The surface this binder covers belongs to a metal-binding protein, and it is made mostly of loops. A run of two histidines, a tryptophan and an asparagine lies at its center, with a little helix, a little strand and several charged side chains around it.

The target, which may be one domain of the full protein, has this sequence: MDACLDYLRENGAEPALVIDPHAVVTAPWTTFKCQFGCEHFGKNHCCPPEAPDYTRTRAVLDSFSTGILFRVHHWNATAMAAEGARRLFLDGYYKALAFGSGPCKLCPSCAPEGCRFPGRAIPAMEACGIDVFATARAHGLEVRTLRVLGEERNHFGLILVE

We start from a 71-residue minibinder with three helices: QKPALPPGASKEDRRKYYAIMNDHHEVYMAQGEDAAKARFMANLKESGIADYSDKDLEDAYADFYRRFIAQ

The two are predicted to dock like this:
């Protein structure tokens, strides 16, 4: 697990925190807003309805004892979460799973024949029914909705370890 | 390959680098990789994070690409 934390911190996680997945907040309304307010709904493999609903996500979270919540101020949170989970798997954490931030940003558009990066394309926390704001605040992390130029970006990733 | 950020980079320099990464992504999505690479290297050169030679800029882009693009 230390190698995953080092990887995250070396690549911009400020911070990377070991957490109890039971403390991750889920809510039914997160995917409802995505269904009606997001231009990506139904258009890629990582958005609803393709992503699990919040009850499925709650069951998954509750089956783990250890997770990592991290924040970056750059765009690459999703790929870092996926790579962190891959490194944990190689270290023997066979259940390791990851959740990203926002719509998939690996390609300008999804390939019509199927995902080009199936091991790196992971669902966003919000698309899976995770209340990112409440979860971050429960762990002492400030979350802002930024629309002003020059304001710091906040992107989160979540990795379930074991 | 020489990373874009020196070891022990200040908080200010880290924030500059993250902004450069974010600009690269926006240019990549709008104009493609060649334009995004050119923009990354130009922004890094002007950033003041370090004194980058042309080789340093190529090495920094290769390191960035390996870490964040080509995985």
């Amino acid at each position: 697990m230390d190698a995953c934390l080092d990887y995250l911190r070396e690549n911009g996680a400020e911070p990377a925190l070991v957490i109890d997945p039971h403390a991750v907040v889920t809510a039914p309304w997160t995917t409802f807003k995505c269904q009606f307010g997001c231009e990506h709904f139904g258009k890629n493999h990582c958005c609803p309805p393709e992503a699990p609903d919040y009850t499925r996500t709650r069951a998954v979270l509750d089956s783990f004892s250890t997770g990592i919540l991290f924040r970056v101020h750059h765009w690459n949170a999703t790929a870092m979460a996926a790579e962190g989970a891959r490194r944990l798997f190689l270290d023997g954490y066979y259940k390791a799973l990851a959740f990203g931030s926002g719509p998939c940003k690996l390609c300008p558009s999804c390939a019509p024949e199927g995902c080009r990066f199936p091991g790196r394309a992971i669902p966003a926390m919000e698309a899976c029914g995770i209340d990112v704001f409440a979860t971050a605040r429960a762990h002492g992390l400030e979350v802002r909705t930024l629309r002003v130029l020059g304001e710091e970006r906040n992107h989160f990733g979540l990795i379930l370890v074991e | 390959q020489k990373p874009a950020l020196p070891p022990g980079a200040s908080k200010e320099d880290r924030r500059k680098y993250y902004a450069i990464m974010n600009d690269h992504h926006e240019v990549y999505m709008a104009q493609g990789e060649d334009a995004a690479k050119a923009r990354f290297m130009a922004n890094l050169k002007e950033s003041g994070i370090a004194d980058y030679s042309d080789k340093d800029l190529e090495d920094a882009y290769a390191d960035f690409y390996r870490r964040f693009i080509a995985q």

The binder's first helix lies along target H73, H74 and W75, with its charged residues reaching target E14, E152 and R153. The end of its third helix meets target N11, W75 and N76. Every structure and binding outcome here comes from prediction, and none has been measured. Each step mutates the template, our best design so far, and is compared with it.

We begin with R15→H and H25→W in the first helix, and predicted affinity is about unchanged. Binder R15 forms a salt bridge with target E152; the histidine hydrogen-bonds to that glutamate instead and also touches target H73. The new W25 keeps the contacts with target W75 and K105 and adds a hydrogen bond to N76. Elsewhere, binder F68 gains contacts while Y18 loses its hydrogen bond to target E14, so gains and losses may cancel. The template stays.

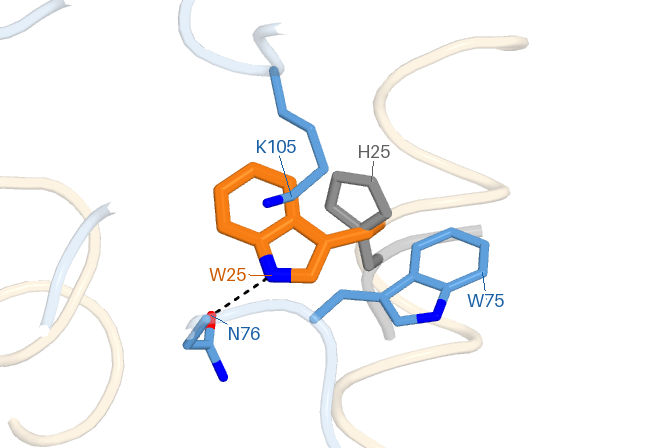
H25→W near target W75, N76 and K105, with the old side chain in gray, the new one in orange and target residues in blue. In every panel, a dashed line is a polar contact in that particular model; the description keeps to bonds found in a majority of the models.

Next come M21→Q and I69→F, which together are expected to hurt badly. In the template, binder M21 rests against target H74 and I69 against target W75. The variant cannot be placed reliably on the target. Making one nonpolar contact polar and the other bulkier could spoil the fit, but we cannot say which mutation is responsible.

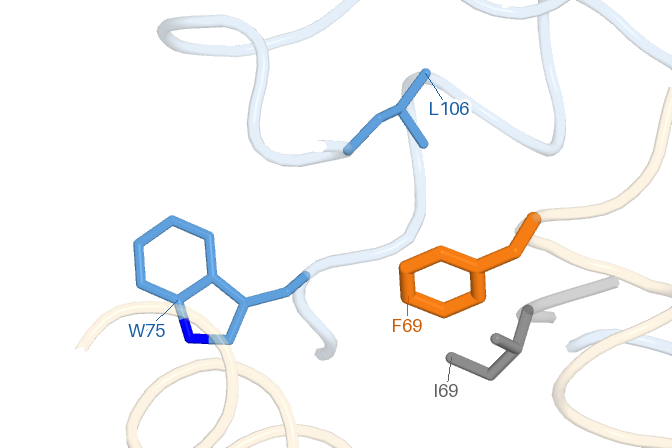
I69→F, shown with target W75 and L106.

R15→Q on its own gives a poorer predicted binder. The salt bridge to target E152 needs a positive partner, which glutamine cannot be, and no dependable binding arrangement emerges. Since histidine was tolerated in its pair, a side chain able to carry at least some positive charge may be what suits this spot.

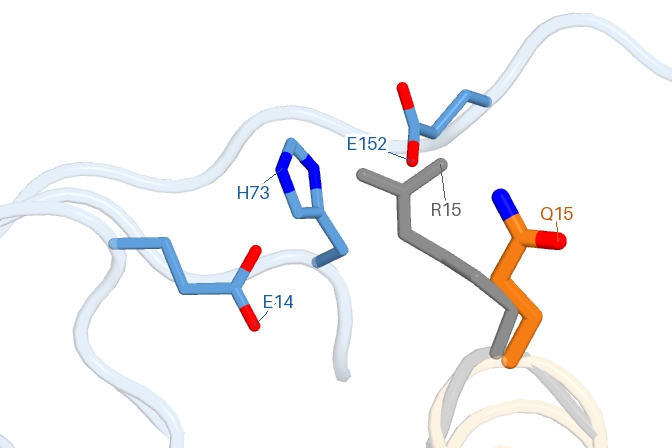
R15→Q, shown with target E14, H73 and E152.

With E26→D, Y28→R and A38→K, predicted affinity increases. The shorter acid at binder position 26 keeps the salt bridge to target R153, while positions 28 and 38 make no lasting target contact before or after. Binder F68 now touches target W75, and M29 lets go of target C107 and P108. The helices may be settling a little differently, though no single mutation can take the credit. All three go into the template.

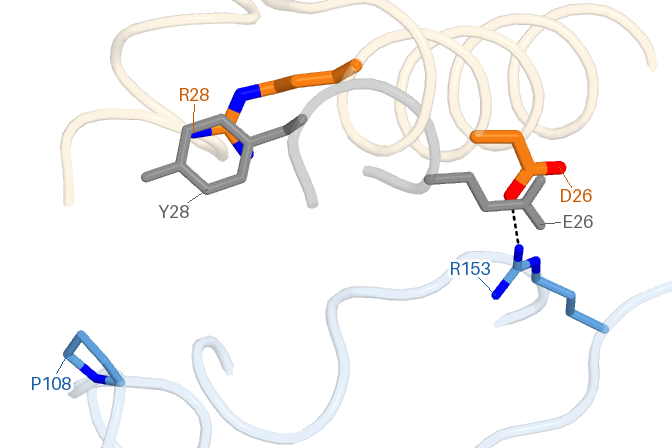
E26→D and Y28→R, shown with target P108 and R153.

In the third helix, R67→Q is expected to make a much weaker binder. Binder R67 hydrogen-bonds to target N11. Glutamine can form hydrogen bonds too, yet the prediction finds no convincing placement for this variant, which suggests that arginine's reach or charge matters. We keep R67.

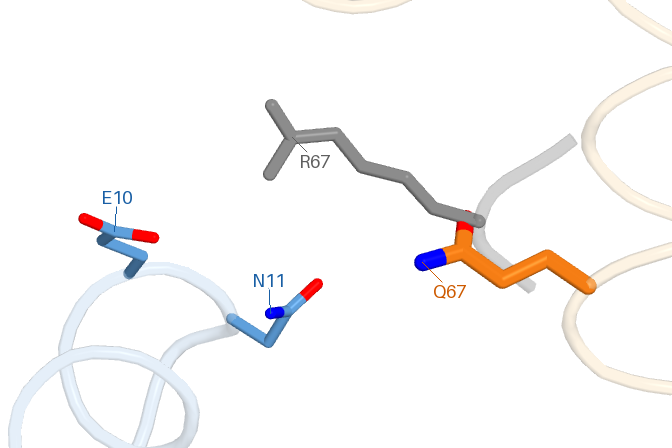
R67→Q, shown with target E10 and N11.

Predicted affinity falls sharply with Y18→E. The binder's tyrosine lies against target G12, E14, H73 and H74 and hydrogen-bonds to E14. Glutamate removes the broad ring and brings a negative charge close to that target acid. Either effect could explain why the binder no longer has a well-defined position.

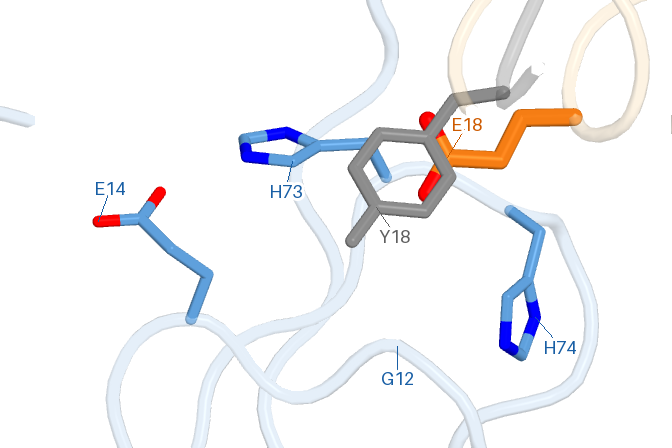
Y18→E, shown with target G12, E14, H73 and H74.

The combination of R14→A, R15→E and Y18→F is also a far poorer predicted binder. In the template, binder R14 forms a salt bridge with target E14, R15 does so with target E152, and Y18 hydrogen-bonds to target E14. The mutations remove a charge, reverse a charge and delete a hydroxyl, and the modelled complex becomes unreliable. This fits an acidic patch that wants positive partners, but it does not tell us how phenylalanine alone would fare.

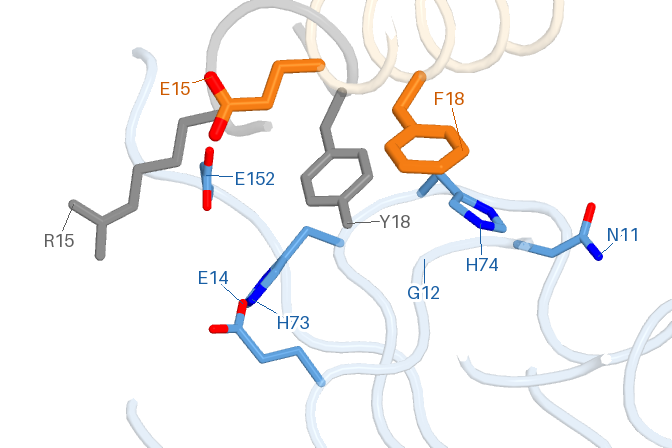
Y18→F and R15→E, shown with target N11, G12, E14, H73, H74 and E152.

Moving to the second helix, M41→L and E46→A are expected to help. Neither binder position holds a contact with the target, before or after, so the contacts do not explain the gain. Leucine and alanine both sit well in helices and might steady the binder's own fold. The template takes both.

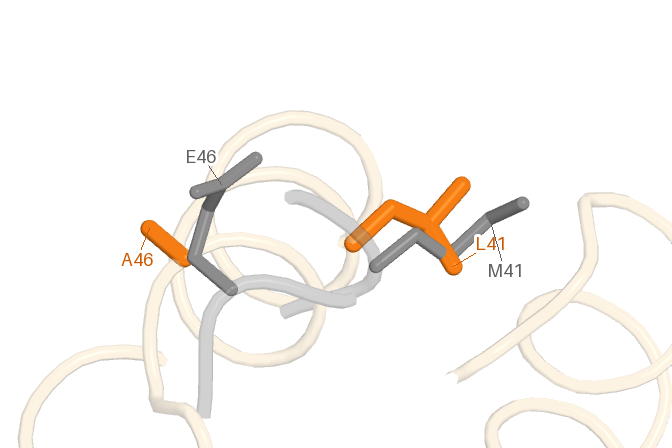
M41→L and E46→A, with no target residue near enough to be drawn.

F68→N lowers predicted affinity by a wide margin. The binder's phenylalanine spans target N11, W75 and N76. Asparagine stays against N76 and even hydrogen-bonds to it, but loses N11 and W75. A new hydrogen bond apparently does not repay the loss of a large nonpolar ring, so F68 remains.

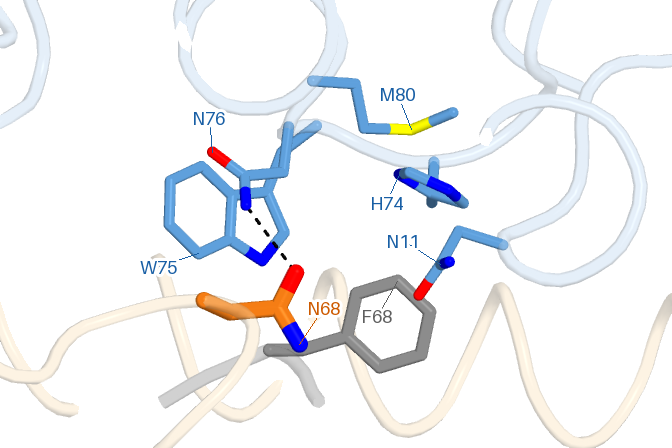
F68→N, shown with target N11, H74, W75, N76 and M80.

Now take R14→G, Y18→H and N22→D, a set expected to hurt severely. Binder R14 and Y18 both engage target E14, while N22 hydrogen-bonds to the backbone of target H73 and W75 and touches H74 and R153. The variant has no trustworthy position on the target. Glycine cannot form the salt bridge and may loosen the helix, histidine is shorter than tyrosine, and aspartate lacks asparagine's hydrogen-bond donor; any of these could contribute.

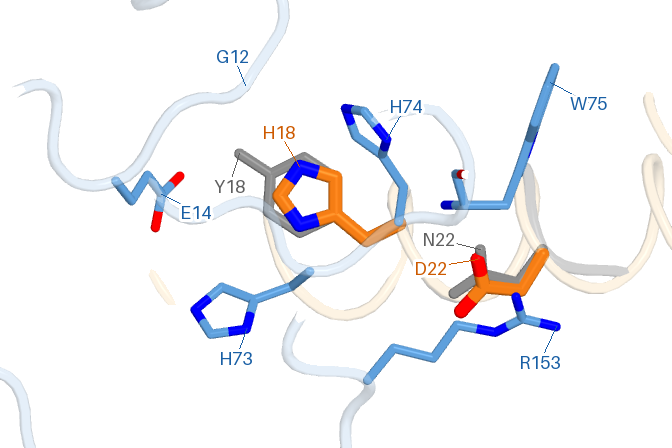
N22→D and Y18→H, with the variant laid onto the earlier design's pose beside target G12, E14, H73, H74, W75 and R153.

R15→K leaves predicted affinity essentially where it is. Binder R15 lies against target E152 and forms a salt bridge with it, whereas lysine only grazes it. Retaining a positive charge nearby may be enough, which would fit the poorer result with glutamine. The template keeps its arginine.

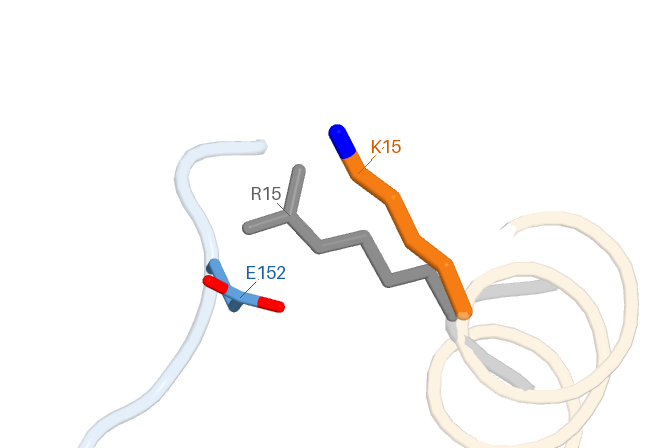
R15→K, shown with target E152.

Pairing D26→N with F68→I is expected to give a far weaker binder. Asparagine removes the charge that binder D26 offers target R153, and isoleucine replaces the flat ring against target N11, W75 and N76 with a smaller, branched group. The prediction cannot settle on a complex, and the two effects cannot be separated.

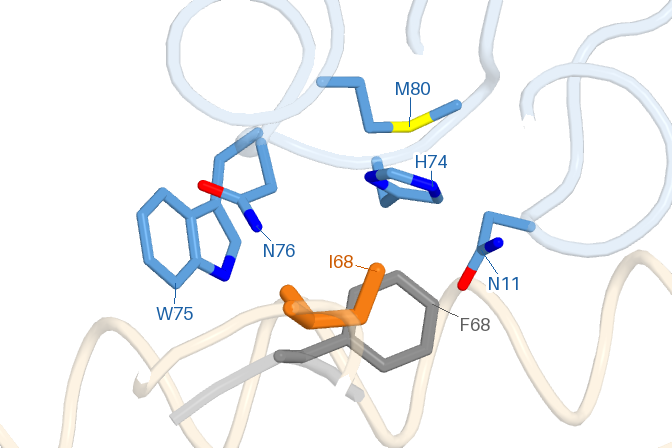
F68→I, shown with target N11, H74, W75, N76 and M80.

Near the binder's N-terminus, K2→F yields a better predicted binder. The lysine in this loop has no consistent contact with the target, but phenylalanine lies against target N11 and G12. Glycine has no side chain, so it plausibly leaves exposed backbone that a flat ring can cover. The interface grows at its edge, and F2 joins the template.

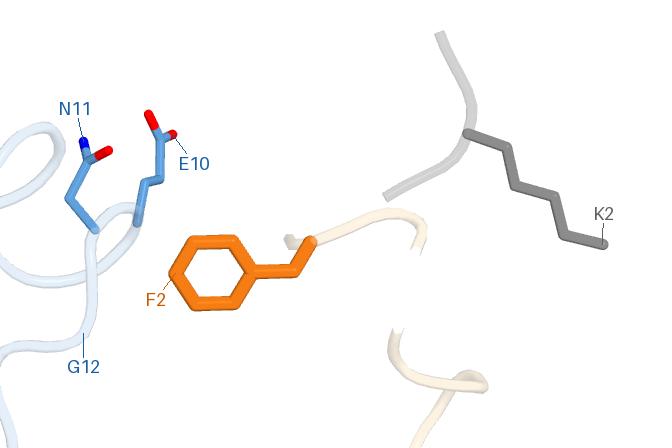
K2→F, with the old binder laid onto the new pose beside target E10, N11 and G12.

With R15→K and R67→H together, predicted affinity drops steeply. In the current template, binder R15 touches and hydrogen-bonds to target H73 as well as pairing with E152, and R67 still hydrogen-bonds to target N11. The variant's placement is uncertain. Earlier results with lysine at 15 and glutamine at 67 point toward R67→H, although R15 now has more to lose.

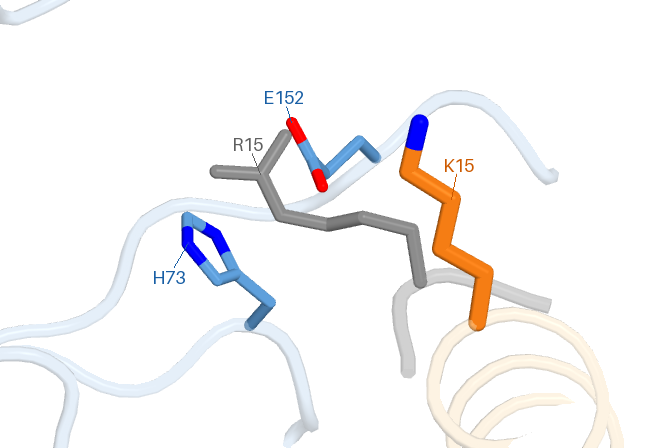
R15→K, shown with target H73 and E152.

R14→H with N22→D is a much poorer predicted binder. The histidine loses the salt bridge to target E14. Binder D22 hydrogen-bonds to target W75 and forms a salt bridge with R153, but gives up the bond to the H73 backbone and the contact with H74. The whole binder shifts, with R15 leaving target H73 and Y18 leaving G12. The new salt bridge does not seem to make up for all this, though neither mutation is tested alone.

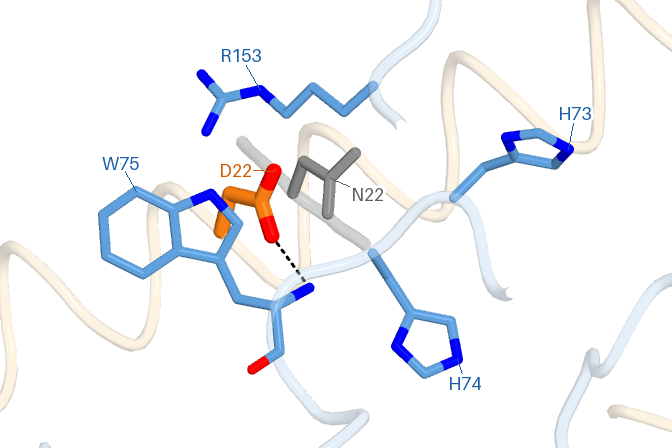
N22→D, shown with target H73, H74, W75 and R153.

D59→E is expected to make no real difference. This binder position in the third helix stays out of steady contact with the target with either acid, and its charge is preserved. The template is unchanged.

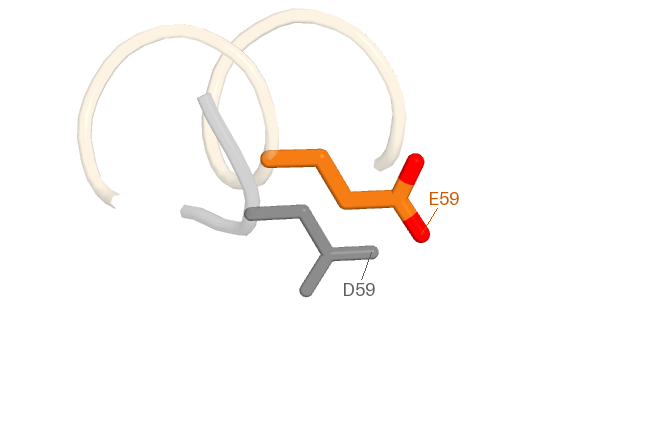
D59→E, with no target residue near enough to be drawn.

F68→L is expected to hurt a great deal. Binder F68 sits against target N11 and N76 in this template, and with leucine the complex is no longer predicted with any assurance. Leucine is hydrophobic too, so, taking this with the asparagine and isoleucine variants, we infer that the site wants the ring's size and flat shape.

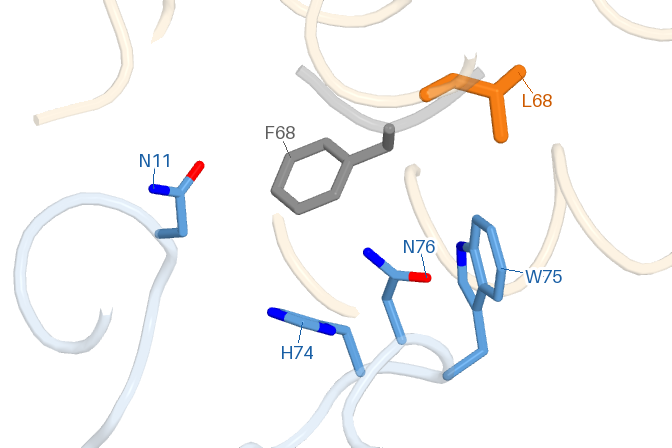
F68→L, with the variant laid onto the earlier design's pose beside target N11, H74, W75 and N76.

For F2→K, Y17→F and D26→E, predicted affinity decreases greatly. Lysine at binder position 2 gives up target N11 and G12, position 17 stays off the target, and E26 keeps the salt bridge to target R153. Binder R15 loses target H73, and N22 loses H74, despite new hydrogen bonds from M21 and N22. Undoing K2→F probably contributes, given its benefit alone, but the other mutations may share the cost.

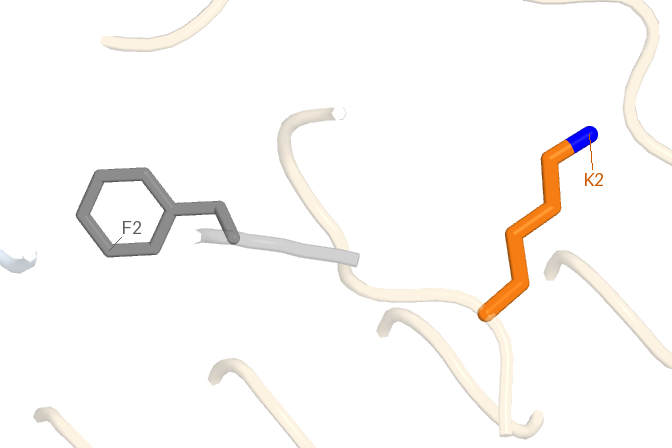
F2→K, with the old binder laid onto the new pose and no target residue near enough to be drawn.

The best design overall is therefore the template carrying K2→F, E26→D, Y28→R, A38→K, M41→L and E46→A. It is expected to be a far stronger binder than the start, and its interface is modelled with confidence.

Its sequence is: QFPALPPGASKEDRRKYYAIMNDHHDVRMAQGEDAAKKRFLANLKASGIADYSDKDLEDAYADFYRRFIAQ

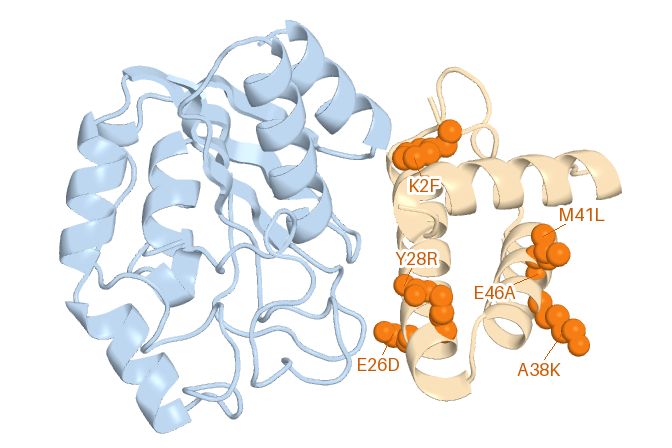
The whole final complex, with the target in pale blue, the binder in pale orange and side chains that differ from the start as orange spheres.

So what does this target want? The predictions favor aromatic rings on the binder: Y18 across target G12, H73 and H74 with a hydrogen bond to E14, F68 against target N11 and N76, and F2 over target N11 and G12. They also favor arginine at binder position 67, hydrogen-bonded to target N11. Single mutations support each of these.

Around those rings, the predictions favor matched charges. Binder position 15 prefers a basic residue facing target E152, with lysine tolerated in an earlier template. The best design also sets R14 against target E14 and D26 against target R153, while N22 bonds to the central loop's backbone, M21 covers target H74, and H25 and I69 meet target W75. These positions were changed only in combinations, so their individual weights are less certain.

The predictions argue against smaller side chains at position 68, an acid at position 18, and glutamine in place of arginine at 15 or 67. They also warn that a new hydrogen bond or salt bridge may not pay for the contacts it displaces. Once the interface is in place, they favor looking beyond it, where changes to the binder's second helix raise predicted affinity without touching the target.